# Design review: a minibinder against acylphosphatase

The target is acylphosphatase from Glaciihabitans tibetensis.

Target sequence: MAKNPRREETIRVIRKHAVVRGQVQGSGFRYYTQTEAIRRGLRGYVRDSADGSIEVEVEGDDTTVEDLIDWLKVGPTWAKVEKVEVAERLPSGRPGFHIL

Starting binder: MSEAEKLFKKIMANPKKKAEYEELVKEMKEEAKKKKPSHGDIFEYMAKHRFKNAVGMLEDIAKNPKIDKKARKLAKRFLKFLKKNQ

Computed backbone of the complex, before any changes:
Amino acid sequence: MAKNPRREETIRVIRKHAVVRGQVQGSGFRYYTQTEAIRRGLRGYVRDSADGSIEVEVEGDDTTVEDLIDWLKVGPTWAKVEKVEVAERLPSGRPGFHIL
Amino acid sequence: MSEAEKLFKKIMANPKKKAEYEELVKEMKEEAKKKKPSHGDIFEYMAKHRFKNAVGMLEDIAKNPKIDKKARKLAKRFLKFLKKNQ
Repeated sequence: MAKNPRREETIRVIRKHAVVRGQVQGSGFRYYTQTEAIRRGLRGYVRDSADGSIEVEVEGDDTTVEDLIDWLKVGPTWAKVEKVEVAERLPSGRPGFHIL
Repeated sequence: MSEAEKLFKKIMANPKKKAEYEELVKEMKEEAKKKKPSHGDIFEYMAKHRFKNAVGMLEDIAKNPKIDKKARKLAKRFLKFLKKNQ
């Protein structure tokens, strides 16, 4: 038996807080993120911040959350993503992915 | 079925409206070529997701003075086209 049943049968739910920096506001980024997060079954929110960055919190399956974080590093056509700063958060369990 | 998806299907089912949509997309893609490519064309993304969030994406572009004037004008034309066909 090569499998680890506990690992494969247990969905590890994590939550990450990401700050997307660059020329990113006004590029459709929030809507792009919401669409992609919902498609991937993730929960959380995205909003424009006063400092010009975009704040994203994303919660769900650990691999899927990590994939979305990597996806944020590129952005849509008119965005210039310069960096994505990531921190851990405790899962909240709140449903949906909202634009705030 | 979302309102956005209904609009997408309505446009795609009418050859004249579909042609008008394809012209708008062509013009927007020409403006997008002036920028570094991303995860793919935002207009391909809008079609793939059957216009989910398309209005919001276009409004962001239309209102952003850091985006060139022609691209903003095209985004406004696209919004008008979508509104006309709702």

All structures and binding effects here are computed predictions that only experiments could confirm.

## Y to F at position 45, D to M at position 60

The starting binder is the first template, the best design so far. Its Y45 rests against target Y32 and T35 and hydrogen-bonds to E36. Its D60 touches target G26 and Y31, bonds to the G28 backbone and forms a salt bridge with R30.

The predicted classification is strongly affinity-reducing. The candidate has no reliable pose. Both changes remove hydrogen-bonding groups, so either could be responsible.

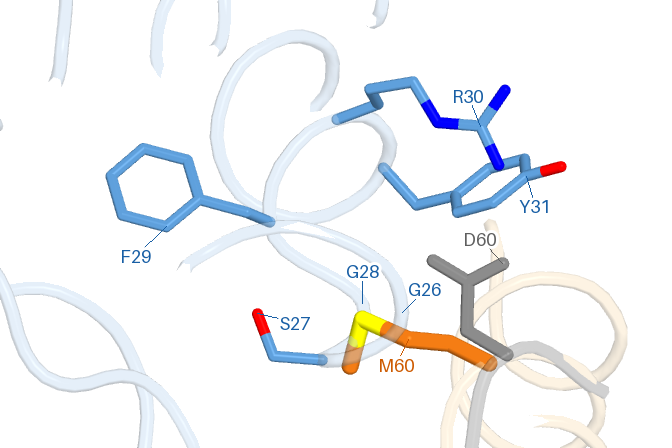
D to M at position 60, overlaid on the earlier pose, with the old side chain gray, the new orange and target G26 to Y31 blue. Each close-up shows one of several predicted models, with close polar atoms joined by dashes; a bond that most other predictions lack is treated as absent in the text.

## N to I at position 53

Binder N53, in helix 4, hydrogen-bonds to target Q34, T35 and the Y31 backbone.

What this change produces is weaker predicted binding. The binder cannot be placed with confidence, plausibly because isoleucine supplies none of the amide's hydrogen bonds.

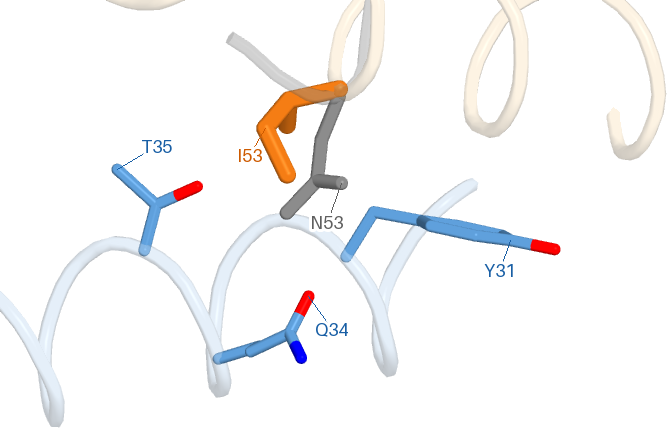
N to I at position 53, beside target Y31, Q34 and T35.

## K to V at position 35

Binder K35, in helix 2, lies against target W78.

Given this change, predicted binding rises, and the candidate becomes the template. V35 meets target T77, and binder G40 gains backbone hydrogen bonds to that residue. The benefit may come from how the adjoining loop settles more than from valine itself.

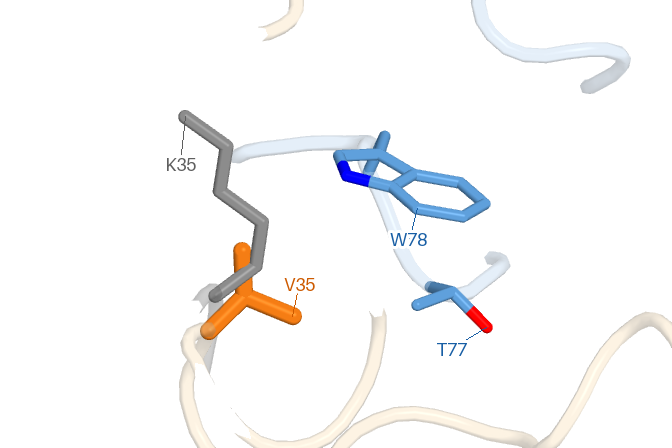
K to V at position 35, beside target T77 and W78.

## N to D at position 64

Binder N64, in a loop, touches target G26 and hydrogen-bonds to its backbone.

This mutant is computed to be affinity-reducing, and its pose is uncertain. Aspartate lacks asparagine's hydrogen-bond donor, which a backbone carbonyl here may require.

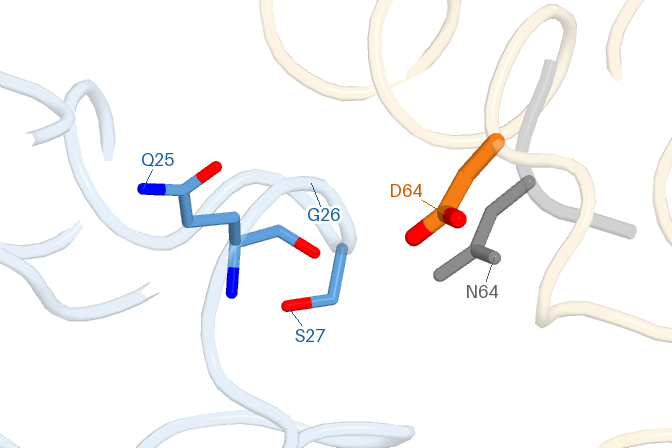
N to D at position 64, near target Q25, G26 and S27.

## D to T at position 60

Binder D60, in helix 4, engages the target's G28 backbone and R30.

What threonine produces is much weaker predicted binding. No dependable pose emerges. A neutral side chain cannot keep the salt bridge, which probably helps locate this helix.

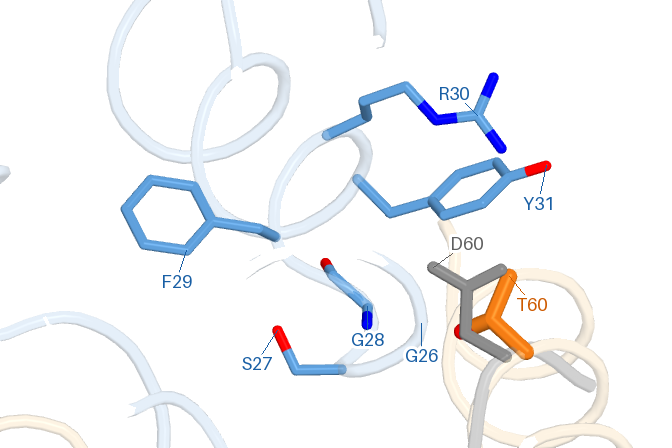
D to T at position 60, with target G26 to Y31.

## D to L at position 68

Binder D68, in a loop, only grazes target W78.

Modelled binding stays about level, and the template is kept. L68 has no lasting target contact, so this position seems to contribute little.

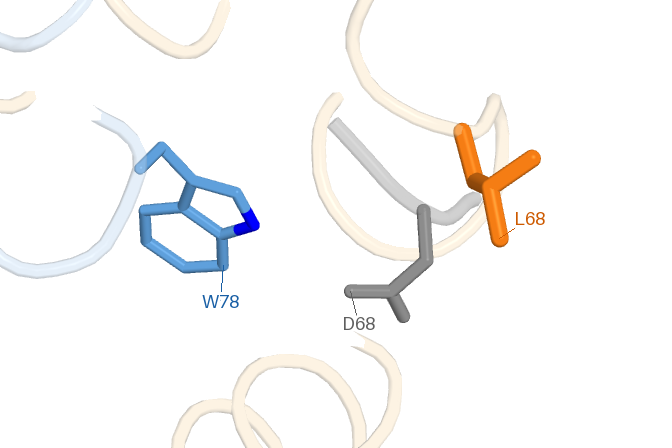
D to L at position 68, near target W78.

## I to S at position 42

Binder I42, in helix 3, contacts target T77 only through a backbone hydrogen bond.

The predicted classification is strongly affinity-enhancing, and this candidate becomes the template. S42 sits against target Y32 and hydrogen-bonds to E36. Binder G40 releases target T77 and binder F43 leaves target W78, while binder K36 gains bonds to the target's G75 and P76 backbones. Replacing a branched hydrophobic side chain with a polar one apparently lets this region reseat.

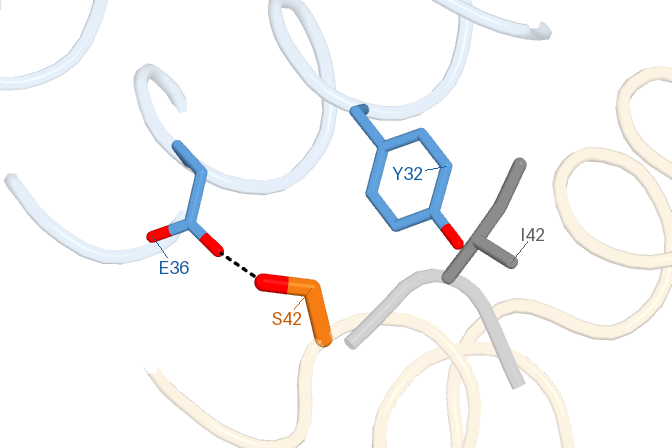
I to S at position 42, the old binder overlaid on the new pose, with target Y32 and E36.

## V to K at position 35

Binder V35 now touches target T77 and W78, and this change restores the original lysine.

What the reversal produces is essentially unaltered predicted binding, so valine stays. K35 still reaches target T77. Valine's earlier advantage seems to depend on the arrangement that preceded serine at position 42.

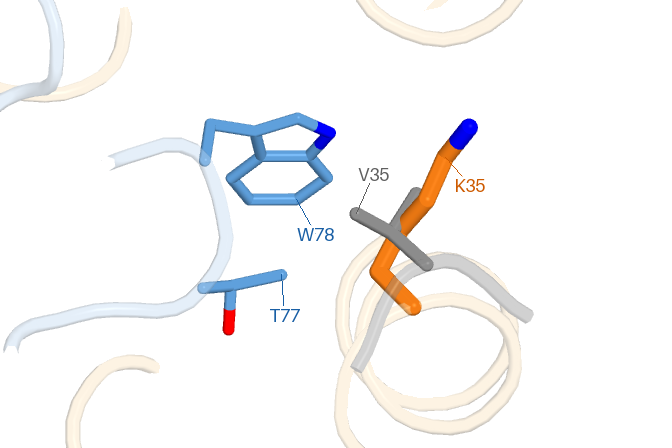
V to K at position 35, beside target T77 and W78.

## K to E at position 26

Binder K26, in helix 2, makes no persistent contact with the target.

Given the charge reversal, predicted binding stays about level, and the template stands. E26 is likewise out of contact, which probably explains the indifference.

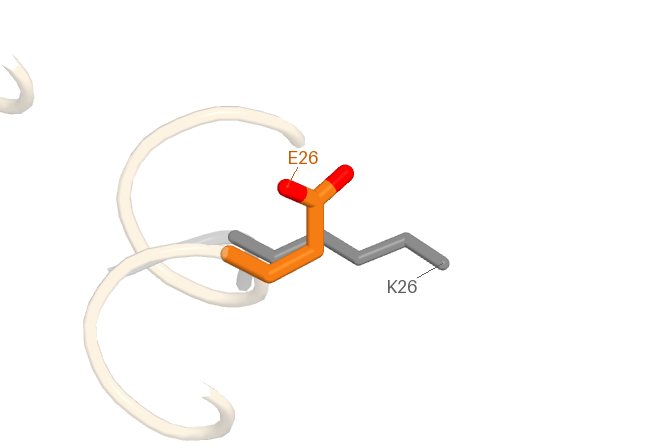
K to E at position 26, with no target residue close enough to show.

## Y to R at position 45, N to E at position 53

Binder Y45 now rests on target T35 and R39, while binder N53 bonds to target Y31, Q34 and T35.

This double mutant is predicted to be strongly affinity-reducing. R45 puts a positive charge beside target R39, and binder E53 touches target Y31 without the former hydrogen bonds. Repulsion and lost bonding are both plausible causes.

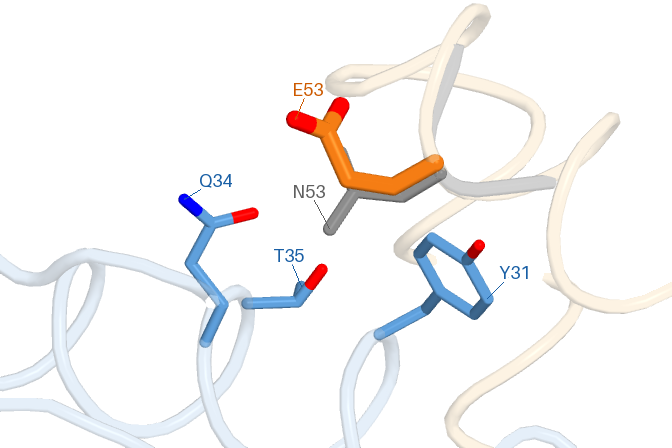
N to E at position 53, beside target Y31, Q34 and T35.

## K to V at position 36

Binder K36, in a loop, hydrogen-bonds to the backbones of target V74, G75, P76 and A79 and leans on T77.

What valine produces is much weaker modelled binding. Of those contacts, V36 keeps only target T77. Lysine's long reach and ammonium group probably suit a cluster of backbone carbonyls, and new contacts from binder H39 do not appear to compensate.

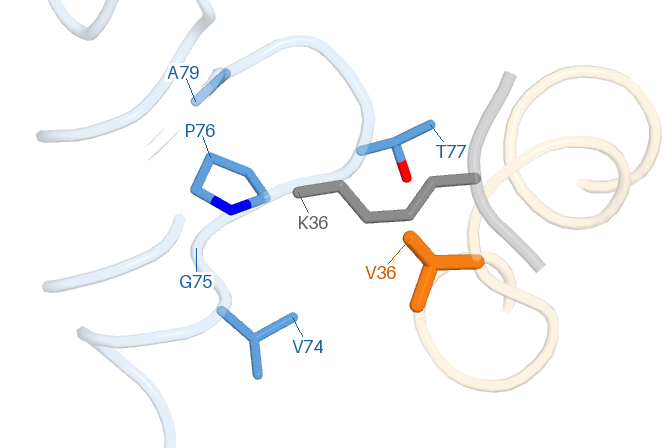
K to V at position 36, with target V74 to T77 and A79.

## S to F at position 42

Binder S42 touches target Y32 and bonds to E36.

Given phenylalanine, predicted binding drops sharply. F42 lies against target W78 instead, and binder K36 loses its bond to target G75. The bulky ring seems to undo part of the seating that serine allows.

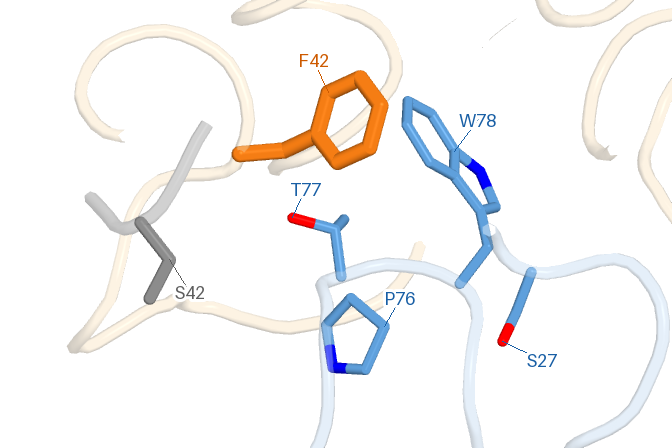
S to F at position 42, the old binder overlaid on the new pose, with target S27 and P76 to W78.

## N to Q at position 53

Binder N53 links target Y31, Q34 and T35 through hydrogen bonds.

The computed classification is strongly affinity-reducing. Q53 still touches target Y31 but bonds only to Q34. The amide is retained, so the extra methylene probably carries it out of register with its other partners.

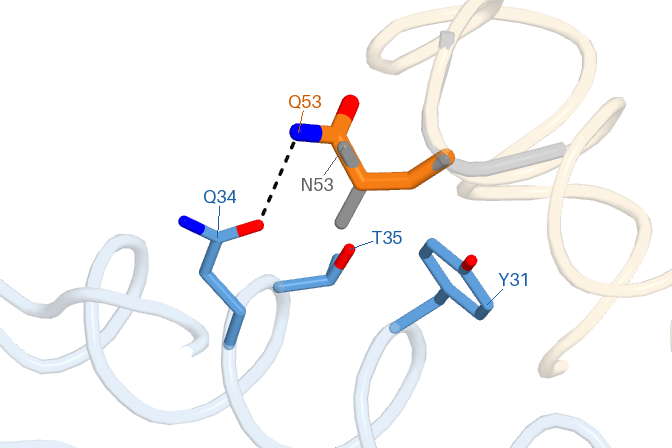
N to Q at position 53, beside target Y31, Q34 and T35.

## K to L at position 36, M to L at position 46

Binder K36 bonds to the target backbone around G75. Binder M46, in helix 3, nestles against target Y31, Y32 and T35.

What the pair produces is much weaker predicted binding. L36 holds no stable contact, and L46 loses target Y31. The earlier valine result suggests that losing lysine could suffice, but the cost at position 46 is not isolated.

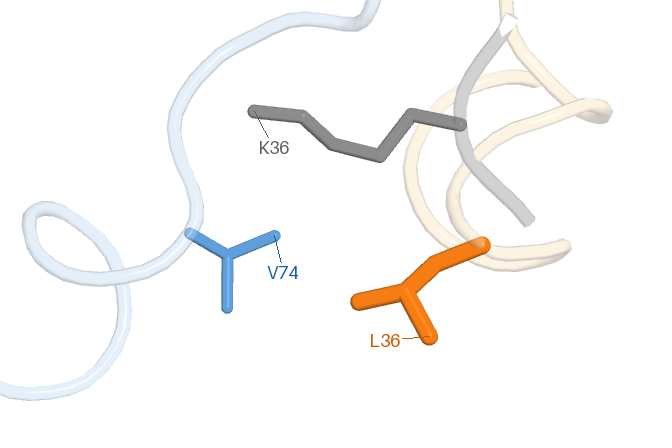
K to L at position 36, the old binder overlaid on the new pose, with target V74.

## M to D at position 46, R to E at position 50

Binder M46 covers target Y31, Y32 and T35, and the binder's loop residue R50 also touches target T35.

Given both changes, expected binding drops steeply. D46 hydrogen-bonds to target T35 but leaves both tyrosines, while binder E50 only brushes target I38. Lost hydrophobic packing is a likely cause, although either change may contribute.

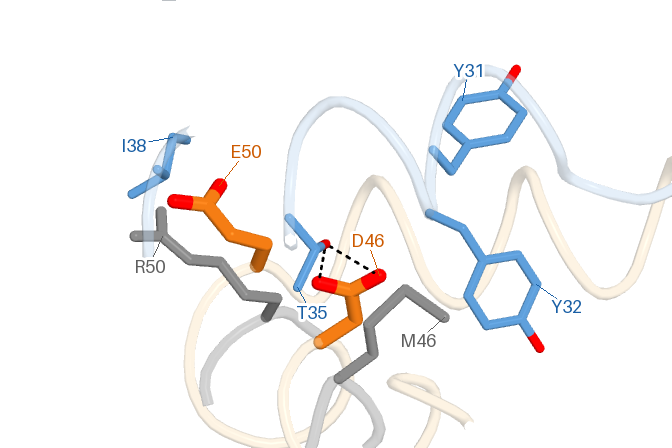
M to D at position 46 and R to E at position 50, with target Y31, Y32, T35 and I38.

## D to L at position 60

Binder D60 sits against target G26 and G28, bonding to the G28 backbone and pairing with R30.

This mutant is modelled as strongly affinity-reducing. L60 touches only target Y31. Leucine roughly matches aspartate's shape, so the loss points to a need for the carboxylate, consistent with the threonine and methionine candidates.

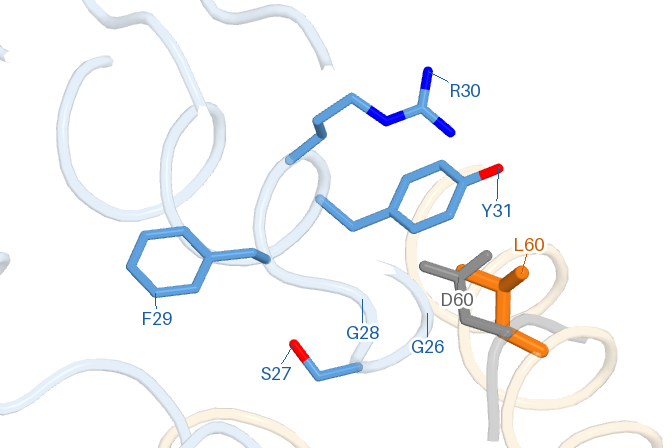
D to L at position 60, with target G26 to Y31.

## H to Q at position 39, K to E at position 48

Binder H39, in a loop, hydrogen-bonds to target W71 and touches W71 and V74. Binder K48, in helix 3, has no regular target partner.

What these changes produce is tighter predicted binding, and both enter the template. Q39 keeps the bond to target W71 and touches V74 and P76. Binder E31 gains contact with target W78 as binder A32 loses it. E48 remains out of contact. Glutamine may fit the target loop better, or glutamate may improve the charge balance near target R39, but neither is tested alone.

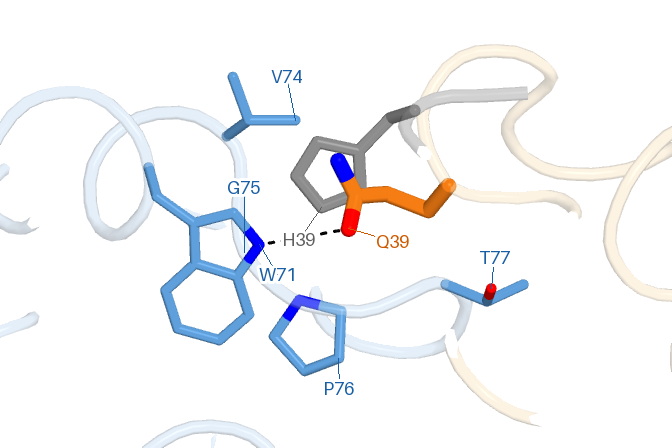
H to Q at position 39, with target W71 and V74 to T77.

## I to Q at position 67

Binder I67, in a loop, rests against target W78.

Given glutamine, computed binding stays about level, so isoleucine is kept. Q67 bonds to the backbones of target G26 and W78, but binder Q39 and N64 lose bonds to target W71 and Q25, respectively. The gains and losses may cancel.

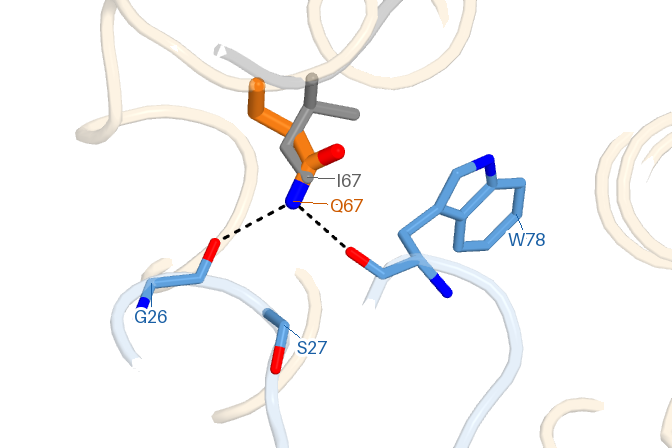
I to Q at position 67, near target G26, S27 and W78.

## A to E at position 32, S to Q at position 42

Binder A32, in helix 2, touches target T77, and binder S42 now contacts only target Y32.

The predicted classification is roughly affinity-neutral, and neither change is kept. E32 retains target T77 and adds a hydrogen bond to Y32, which binder Q42 also touches. Binder Q39 trades its bond with target W71 for one with the G75 backbone. Position 42 apparently tolerates a longer polar side chain, at least in this pairing.

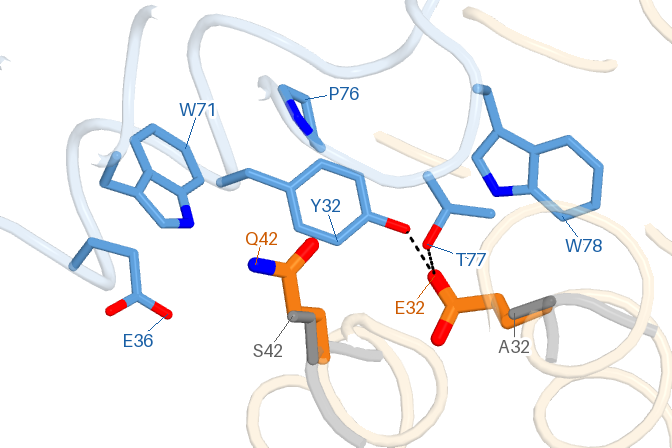
A to E at position 32 and S to Q at position 42, with target Y32, E36, W71 and P76 to W78.

## The resulting design

The best design carries K to V at position 35, H to Q at position 39, I to S at position 42 and K to E at position 48. It is predicted to bind far better than the starting binder, with a confidently modelled interface.

Final binder: MSEAEKLFKKIMANPKKKAEYEELVKEMKEEAKKVKPSQGDSFEYMAEHRFKNAVGMLEDIAKNPKIDKKARKLAKRFLKFLKKNQ

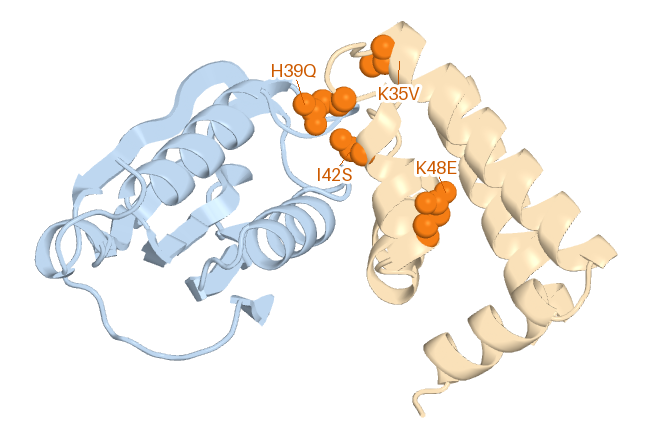
The final complex, with the target pale blue, the binder pale orange and side chains that differ from the start as orange spheres.

## What this target wants from a binder

The predictions favor three precise polar anchors on the binder: lysine at 36 for the target backbone from V74 to A79, asparagine at 53 for target Y31, Q34 and T35, and aspartate at 60 for target G28 and R30. They also prefer asparagine to aspartate at 64, beside target G26.

Serine at 42, facing target Y32, gives the largest predicted gain. Binder Y45 and M46 pack along the target helix from Y31 to R39 and look worth keeping, although the evidence comes only from paired changes, as it does for Q39 with E48. Binder M28, V35, M57, I61, I67 and A71 give target W78 a hydrophobic surround. Positions 26, 35, 67 and 68 show some latitude.

The predictions argue against hydrophobic replacements for the anchors, even a slightly longer amide at 53, and bulky hydrophobic residues at 42. Less certainly, they disfavor a positive charge at 45 beside target R39 and an acidic residue at 46 against the target's tyrosines.